The binder, an antibody Fv, covers a patch of helix and neighbouring loop on a carrier domain-containing protein from Candidatus Woesebacteria, where nonpolar side chains lie among polar and charged ones. All structures and outcomes here are computed, and none comes from an assay.

Target: MDSPDKLNIIKVKKILAEHLGIEPDDIELNDSLTEDLHMKPSDIVDFTVGLSSKGIETDKIDLTSIETLGDLLESLGYDIEY

Starting design: VH: EVQLVQSGPELKKPGASVKVSCKASGYTFTDYIMNWVRQAPGQGLEWMGWIITDTGKPTYADDFKGRFVFSLDTSVSTAYLQISSLKAEDTAVYYCERWDKERNWGQGTLVTVSS VL: DIQVTQSPSSLSASVGDRVTITCITSTDSPIPLNWYQQKPGKVPKLLISGASKLQPGVPSRFSGSGSGTDFTLTISSLQPEDVATYYCLQTLHLSNTFGQGTKVEIK

Predicted structure:
Amino acid sequence: MDSPDKLNIIKVKKILAEHLGIEPDDIELNDSLTEDLHMKPSDIVDFTVGLSSKGIETDKIDLTSIETLGDLLESLGYDIEY
Amino acid sequence: EVQLVQSGPELKKPGASVKVSCKASGYTFTDYIMNWVRQAPGQGLEWMGWIITDTGKPTYADDFKGRFVFSLDTSVSTAYLQISSLKAEDTAVYYCERWDKERNWGQGTLVTVSS
Amino acid sequence: DIQVTQSPSSLSASVGDRVTITCITSTDSPIPLNWYQQKPGKVPKLLISGASKLQPGVPSRFSGSGSGTDFTLTISSLQPEDVATYYCLQTLHLSNTFGQGTKVEIK
């Protein structure tokens, strides 16, 4: 595919996996951050703040609308295919 | 049912302090961020900041860094707003609000600062 | 610093009129915008999320539209119970910005 978004999605997924202490392949786009990945509010905030420190623009993130990793990626402005 | 019940109205003199409480029920308190919003009489809504309820770590909007302190008592599912060195311009209704898709609001607490 | 400019600051209209309220944001990319209704003496109530998604229980005469920097709340046929102040809200990562509000009254 010809979208630079695929590289950014892989980067975000690796950062999330590192934050959680799991393998990137264990994370799916439809995983609920709270229910499936067991993230508390502090985990979600720390993760999304950490994205900014790694050069990912986070201004568009609306934490109230995000349930899944896919939702987060869409909030970052990436085109995703499930 | 999600409820946020705030403490009653306060009448204070300049220089005093006030502590507004926001007691949550109907959900797991530490699962949701708590916002604080101010509304001066006849004015619009102002976001003051939030507190992360699982850690107690606050974040304040720029205009509210200093005299405004957010805190928690998780054993009674309660968030607090303390305002020190009260000024007349602090006269307002103060709301707590659970940060979620539904945006559940407390009923508001009127703080009146009068010399 | 995100700025949200809401207009008009107040309006007076008759029952049955179409009412339009606008918010213009200072951002250069599409960011979701919410609309709130606050009736006198009441707490704010969320009407519309994500620019256009009508919340459960909100009358269908309310609608939202817009993208990018320009957003509109429309009341297709103003009713007496719609007397309120309306606010737009832009929710960002770690911050929220309210518009100044639009007071709607009946003539």

Numbering is sequential along each chain. Residues marked heavy or light are the binder's, and all others are the target's. Each candidate is made from and compared with the parent, the best design so far.

At the start, heavy CDR-H1 and CDR-H2 cover the target's Lys40 to Val45, while CDR-H3 and the light chain meet its loop from Lys60 to Thr64.

## Candidate 1

With light Thr91→Val and His93→Tyr, the binder is predicted to underperform the parent. No reliable pose emerges. In the parent, light Thr91 rests on Asp62, and light His93 hydrogen-bonds to Thr48 and the Ile61 backbone. A lost hydroxyl or a bulkier ring could be responsible.

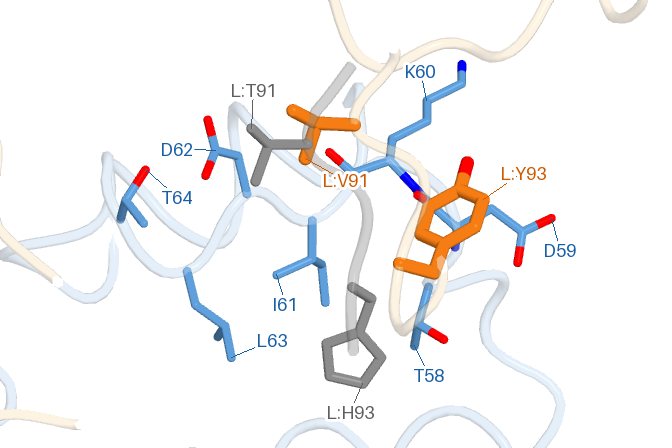
Light His93→Tyr and Thr91→Val, overlaid on the parent's pose near target Thr58 to Thr64, with old side chains gray, new ones orange and the target blue. Each close-up shows one of several predicted models, with close polar atoms joined by dashes; only those that persist from model to model count as bonds in the text.

## Candidate 2

Incorporating heavy Asp31→Met and Asp100→Leu is expected to boost affinity. Heavy Met31 trades a salt bridge with Lys40 for packing against Thr34, His38 and Lys40. Heavy Leu100 reaches Leu63, where the aspartate only grazed Thr64, plausibly a better match for nonpolar surface. Heavy Lys101 also pairs with Glu35, and heavy Arg103 engages Thr64. This becomes the parent.

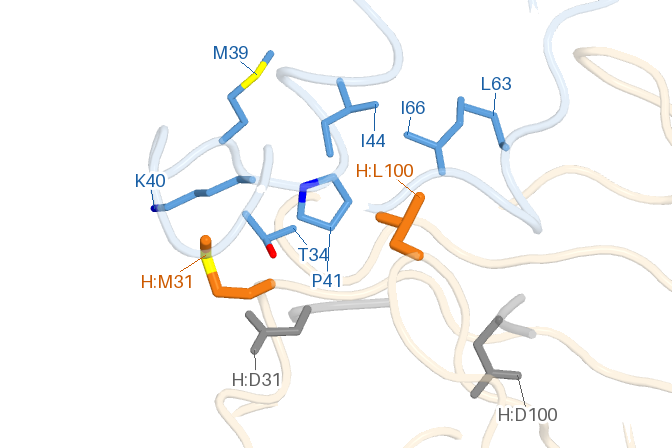
Heavy Asp31→Met and Asp100→Leu with target Thr34, Lys40 and Leu63.

## Candidate 3

The variant with heavy Ile52→Leu and light Pro32→Ile is modelled to bind more tightly than the parent. Heavy Leu52 keeps Pro41 and Ser42 and adds Val45, perhaps because leucine branches farther from the backbone. Light Ile32 stays on Asp62 but loses the proline's contact with Lys60. Both swaps carry forward.

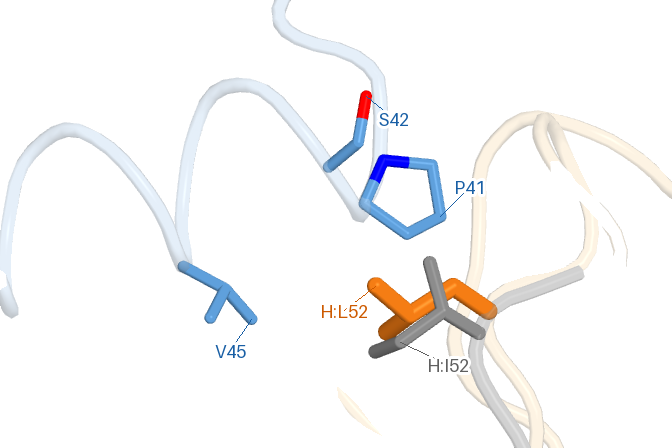
Heavy Ile52→Leu beside target Pro41, Ser42 and Val45.

## Candidate 4

Introduced together, light Ile32→Ser and His93→Leu have little predicted effect on binding. Light Ser32 gains a hydrogen bond to the Lys60 backbone. Light Leu93 loses the one to Thr48 but keeps its backbone bonds to Asp59 and Ile61. Gain and loss may cancel, and the parent stays.

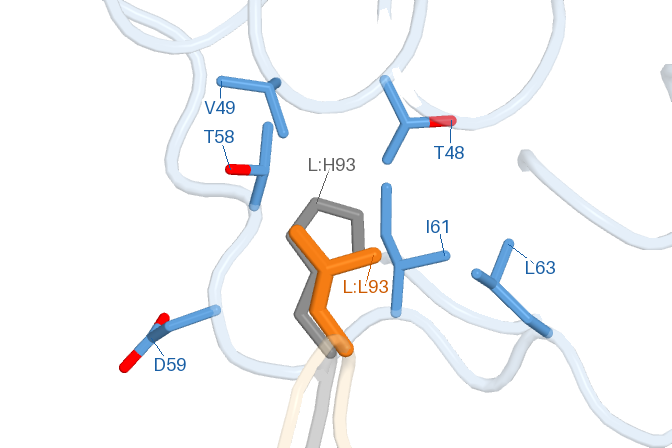
Light His93→Leu among target Thr48, Asp59, Ile61 and Leu63.

## Candidate 5

Heavy Lys101→His and Arg103→Leu likely disfavor complex formation. Heavy His101, shorter and mostly neutral, still touches Glu67 but drops the Glu35 salt bridge. Heavy Leu103 lies against Thr64 without the arginine's hydrogen bonds. This acidic, polar edge seems to suit the long basic side chains.

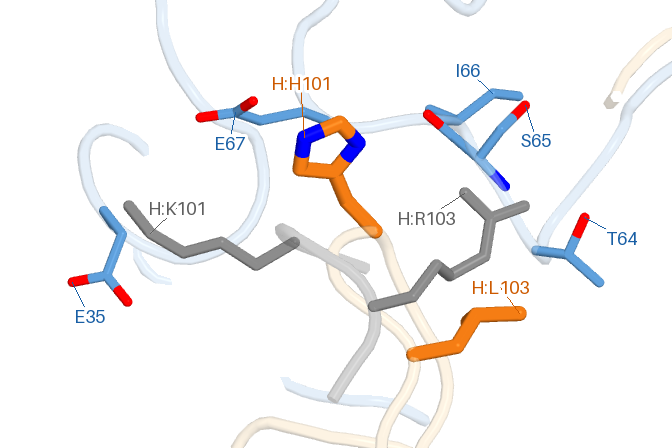
Heavy Lys101→His and Arg103→Leu near target Glu35, Thr64 and Glu67.

## Candidate 6

With heavy Met31→Asp, heavy Trp99→Leu and light Asn96→Leu, the binder is predicted to outperform the parent. Heavy Asp31 restores the Lys40 salt bridge. Heavy Leu99 keeps the tryptophan's contact with Thr64, and light Leu96 now presses on that residue, which the asparagine only brushed. Two leucines may fit well around its methyl group. All three swaps are kept.

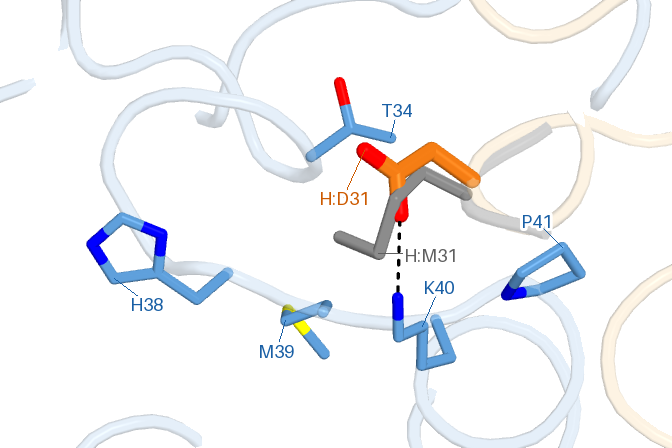
Heavy Met31→Asp beside target Thr34, His38 and Lys40.

## Candidate 7

Incorporating heavy Leu52→Ile, Leu99→Trp and Leu100→Asp is expected to reduce affinity sharply. Heavy Ile52 loses Val45, and heavy Asp100 gives up packing against Ile44 and Ile66, although heavy Trp99 adds Leu63. The Glu35 salt bridge also goes. These swaps restore the starting heavy chain, so the leucines appear to matter as a group.

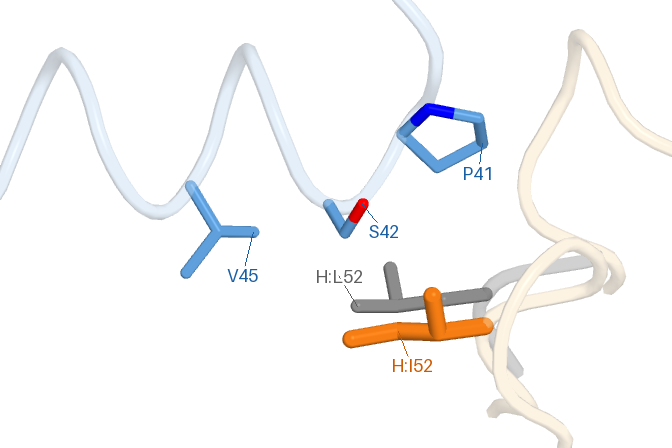
Heavy Leu52→Ile beside target Pro41, Ser42 and Val45.

## Candidate 8

The variant with light Ser29→Gly, Pro30→Lys and Ile32→Ser is modelled to bind more tightly than the parent. None of the old residues held the target firmly. Now light Lys30 lies along Lys60, light Ser32 hydrogen-bonds to that residue's backbone, and light Asp28 adds another bond to it. A more flexible CDR-L1 may settle closer. This becomes the parent.

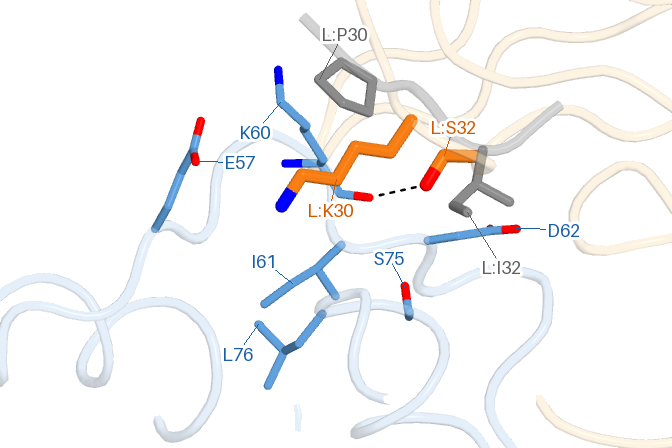
Light Ile32→Ser and Pro30→Lys near target Glu57, Lys60 and Asp62.

## Candidate 9

In this binder, heavy Thr55→Asn and Glu102→Ser have little predicted effect on binding. Heavy position 55 only skims Ser42 either way. Heavy Ser102 bonds to the Thr64 backbone, where the glutamate had no stable contact, but heavy Arg103 lets go of Thr64, apparently an even exchange. The parent stays.

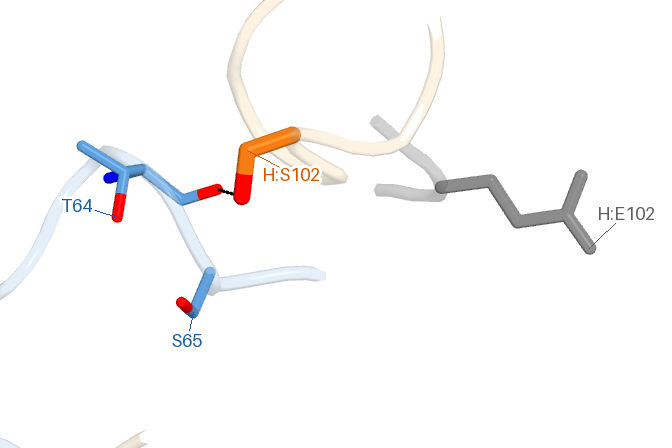
Heavy Glu102→Ser near target Thr64 and Ser65, with the parent overlaid on the new pose.

## Candidate 10

Heavy Thr55→Asn, heavy Glu102→Ser and light Leu96→Phe likely disfavor complex formation. Only the phenylalanine distinguishes this from candidate 9, which points to it as the cause. It still contacts Thr64, but light Ser32, Asn34 and His93 lose hydrogen bonds to Lys60, Ser65 and Thr48, respectively. The larger ring may shift the light chain.

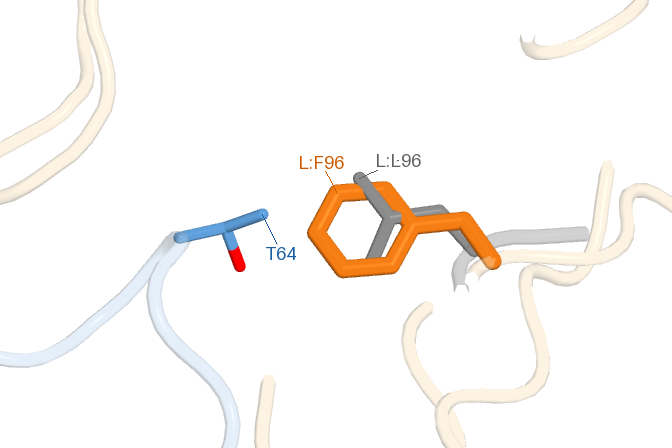
Light Leu96→Phe against target Thr64.

## Candidate 11

With heavy Thr55→Asn, light His93→Leu and light Leu96→Phe, the binder is predicted to underperform the parent. Light Leu93 retains much of the histidine's packing but loses hydrogen bonds to Thr48, Thr58 and Asp59. Light Phe96 stays on Thr64, while light Asn34 releases Thr64 and Ser65, again suggesting crowding.

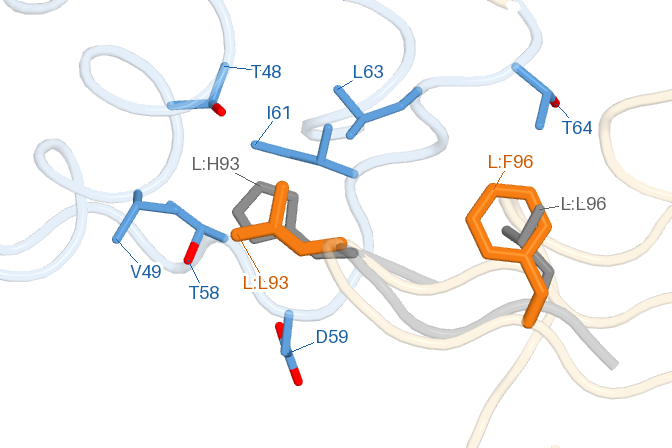
Light His93→Leu and Leu96→Phe with target Thr48, Thr58, Ile61 and Thr64.

## Candidate 12

Incorporating heavy Thr55→Asn, heavy Glu102→Ser and light Leu33→Phe is not expected to alter affinity much. None of the three positions makes firm contact before or after. Light Lys30 gains a salt bridge with Glu57, possibly offsetting lost hydrogen bonds to Lys60 and Ser65. The parent stays.

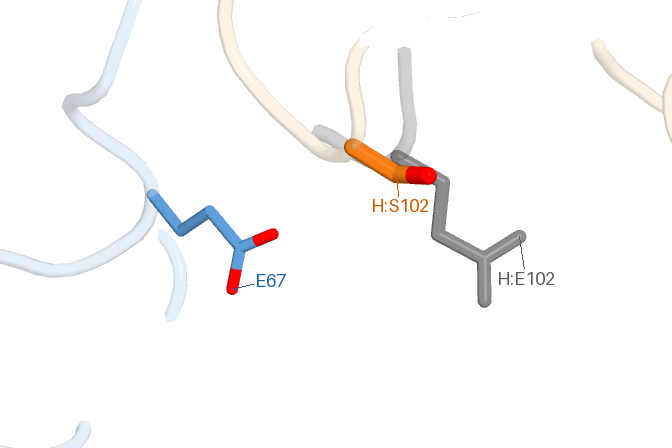
Heavy Glu102→Ser with target Glu67.

## Candidate 13

The variant with light His93→Leu and Leu96→Phe is modelled to bind less tightly than the parent. Light Phe96 again meets Thr64, and light Leu93 loses Thr48 altogether, keeping only the Ile61 backbone among its hydrogen-bond partners. Since the phenylalanine already looks unfavorable and light Leu93 was tolerated in candidate 4, the histidine's own worth remains uncertain.

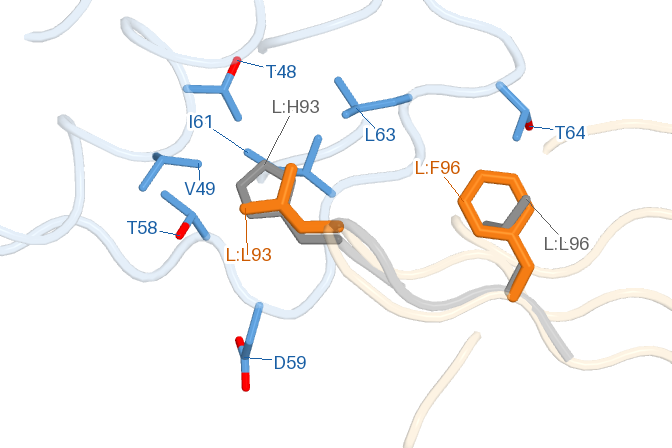
Light His93→Leu and Leu96→Phe with target Thr48, Val49, Leu63 and Thr64.

## Candidate 14

Introduced together, heavy Thr55→Gln, light Asp28→Glu and light Leu96→Lys are predicted to impair binding. Heavy Gln55 and light Lys96 gain hydrogen bonds to Ser42 and Thr64, respectively, but light Glu28 and Ser32 lose theirs to Lys60. Placing a charge where leucine packed may cost more than the new bonds return.

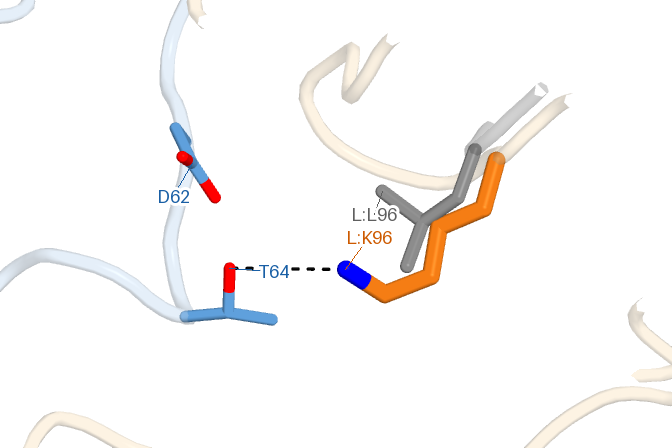
Light Leu96→Lys near target Asp62 and Thr64.

## Candidate 15

Heavy Leu52→Ile, heavy Leu100→Asp and light Leu92→Gly likely disfavor complex formation. Heavy Ile52 again misses Val45. Heavy Asp100 brings a charge where leucine loosely touched Ile44, Leu63 and Ile66, and the Glu35 salt bridge disappears. Light Gly92 gives up only glancing contacts. The two heavy swaps shared with candidate 7 are plausible causes.

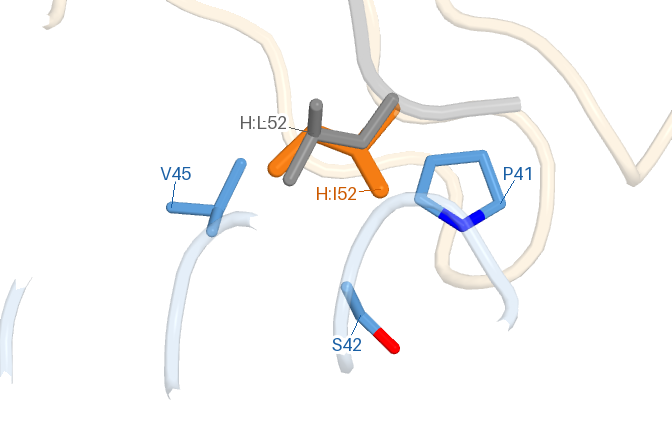
Heavy Leu52→Ile with target Pro41, Ser42 and Val45.

## Candidate 16

With heavy Arg103→Gly, light Ser32→Ala and light Lys53→Arg, the binder is predicted to underperform the parent. Light Arg53 preserves the salt bridges to Asp71 and Glu74. The likelier costs are heavy Gly103, which leaves Thr64, and light Ala32, which has no hydroxyl for the Lys60 backbone.

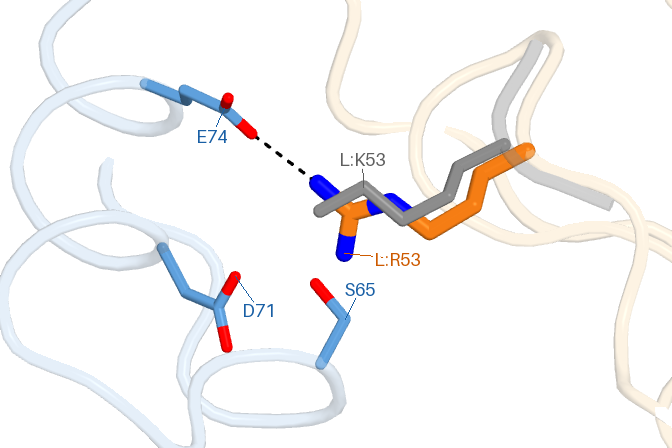
Light Lys53→Arg near target Ser65, Asp71 and Glu74.

## Candidate 17

Incorporating heavy Asp31→Ser, heavy Asp54→Ser and light Leu94→Trp is expected to reduce affinity sharply. No dependable pose is found. In the parent, heavy Asp31 pairs with Lys40, and heavy Asp54 hydrogen-bonds to the side chain and backbone of Ser42. Removing both carboxylates may unseat the heavy chain, or the tryptophan may not fit near Val45, Val49 and Leu63.

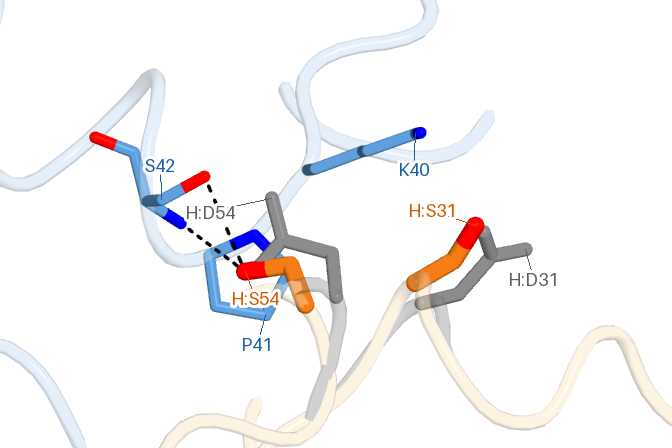
Heavy Asp54→Ser and Asp31→Ser with target Lys40, Pro41 and Ser42.

## What this target wants

The best design is candidate 8, predicted to bind far better than the start, with a confidently modelled interface. It differs from the start by heavy Ile52→Leu, Trp99→Leu and Asp100→Leu, and light Ser29→Gly, Pro30→Lys, Pro32→Ser and Asn96→Leu.

Final design: VH: EVQLVQSGPELKKPGASVKVSCKASGYTFTDYIMNWVRQAPGQGLEWMGWILTDTGKPTYADDFKGRFVFSLDTSVSTAYLQISSLKAEDTAVYYCERLLKERNWGQGTLVTVSS VL: DIQVTQSPSSLSASVGDRVTITCITSTDGKISLNWYQQKPGKVPKLLISGASKLQPGVPSRFSGSGSGTDFTLTISSLQPEDVATYYCLQTLHLSLTFGQGTKVEIK

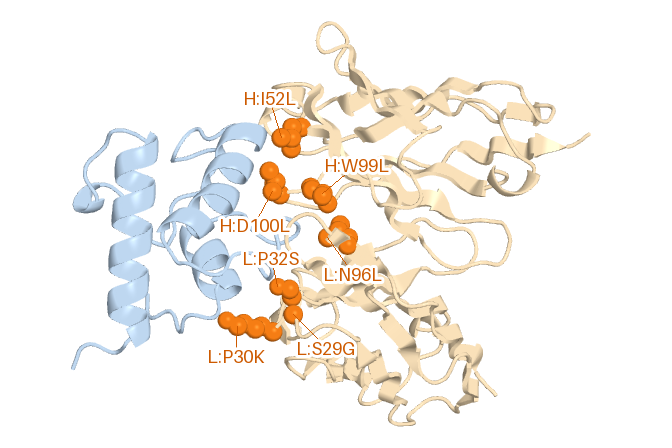
The final complex, with the target pale blue, the binder pale orange and side chains that differ from the start as orange spheres.

The predictions favor medium-sized nonpolar side chains at the core: leucine at heavy 52 against Pro41 and Val45, at heavy 100 near Ile44 and Leu63, and at heavy 99 and light 96 around Thr64.

Around that core they favor matched polar groups. Heavy Asp31 and Asp54 meet Lys40 and Ser42, while heavy Lys101 and a basic residue at light 53 meet Glu35, Asp71 and Glu74. Heavy Arg103 bonds to Thr64, and light Ser32 to the Lys60 backbone. Light His93 bridges Thr48 and the loop from Thr58 to Leu63, though leucine was tolerated there once. Heavy 55 and 102 appear permissive.

The predictions argue against phenylalanine at light 96. Less directly, since the swaps came in groups, they also argue against lysine there, aspartate at heavy 100, large aromatics at light 93 or 94, and stripping the charges from heavy 31 and 54 or from heavy 101 and 103.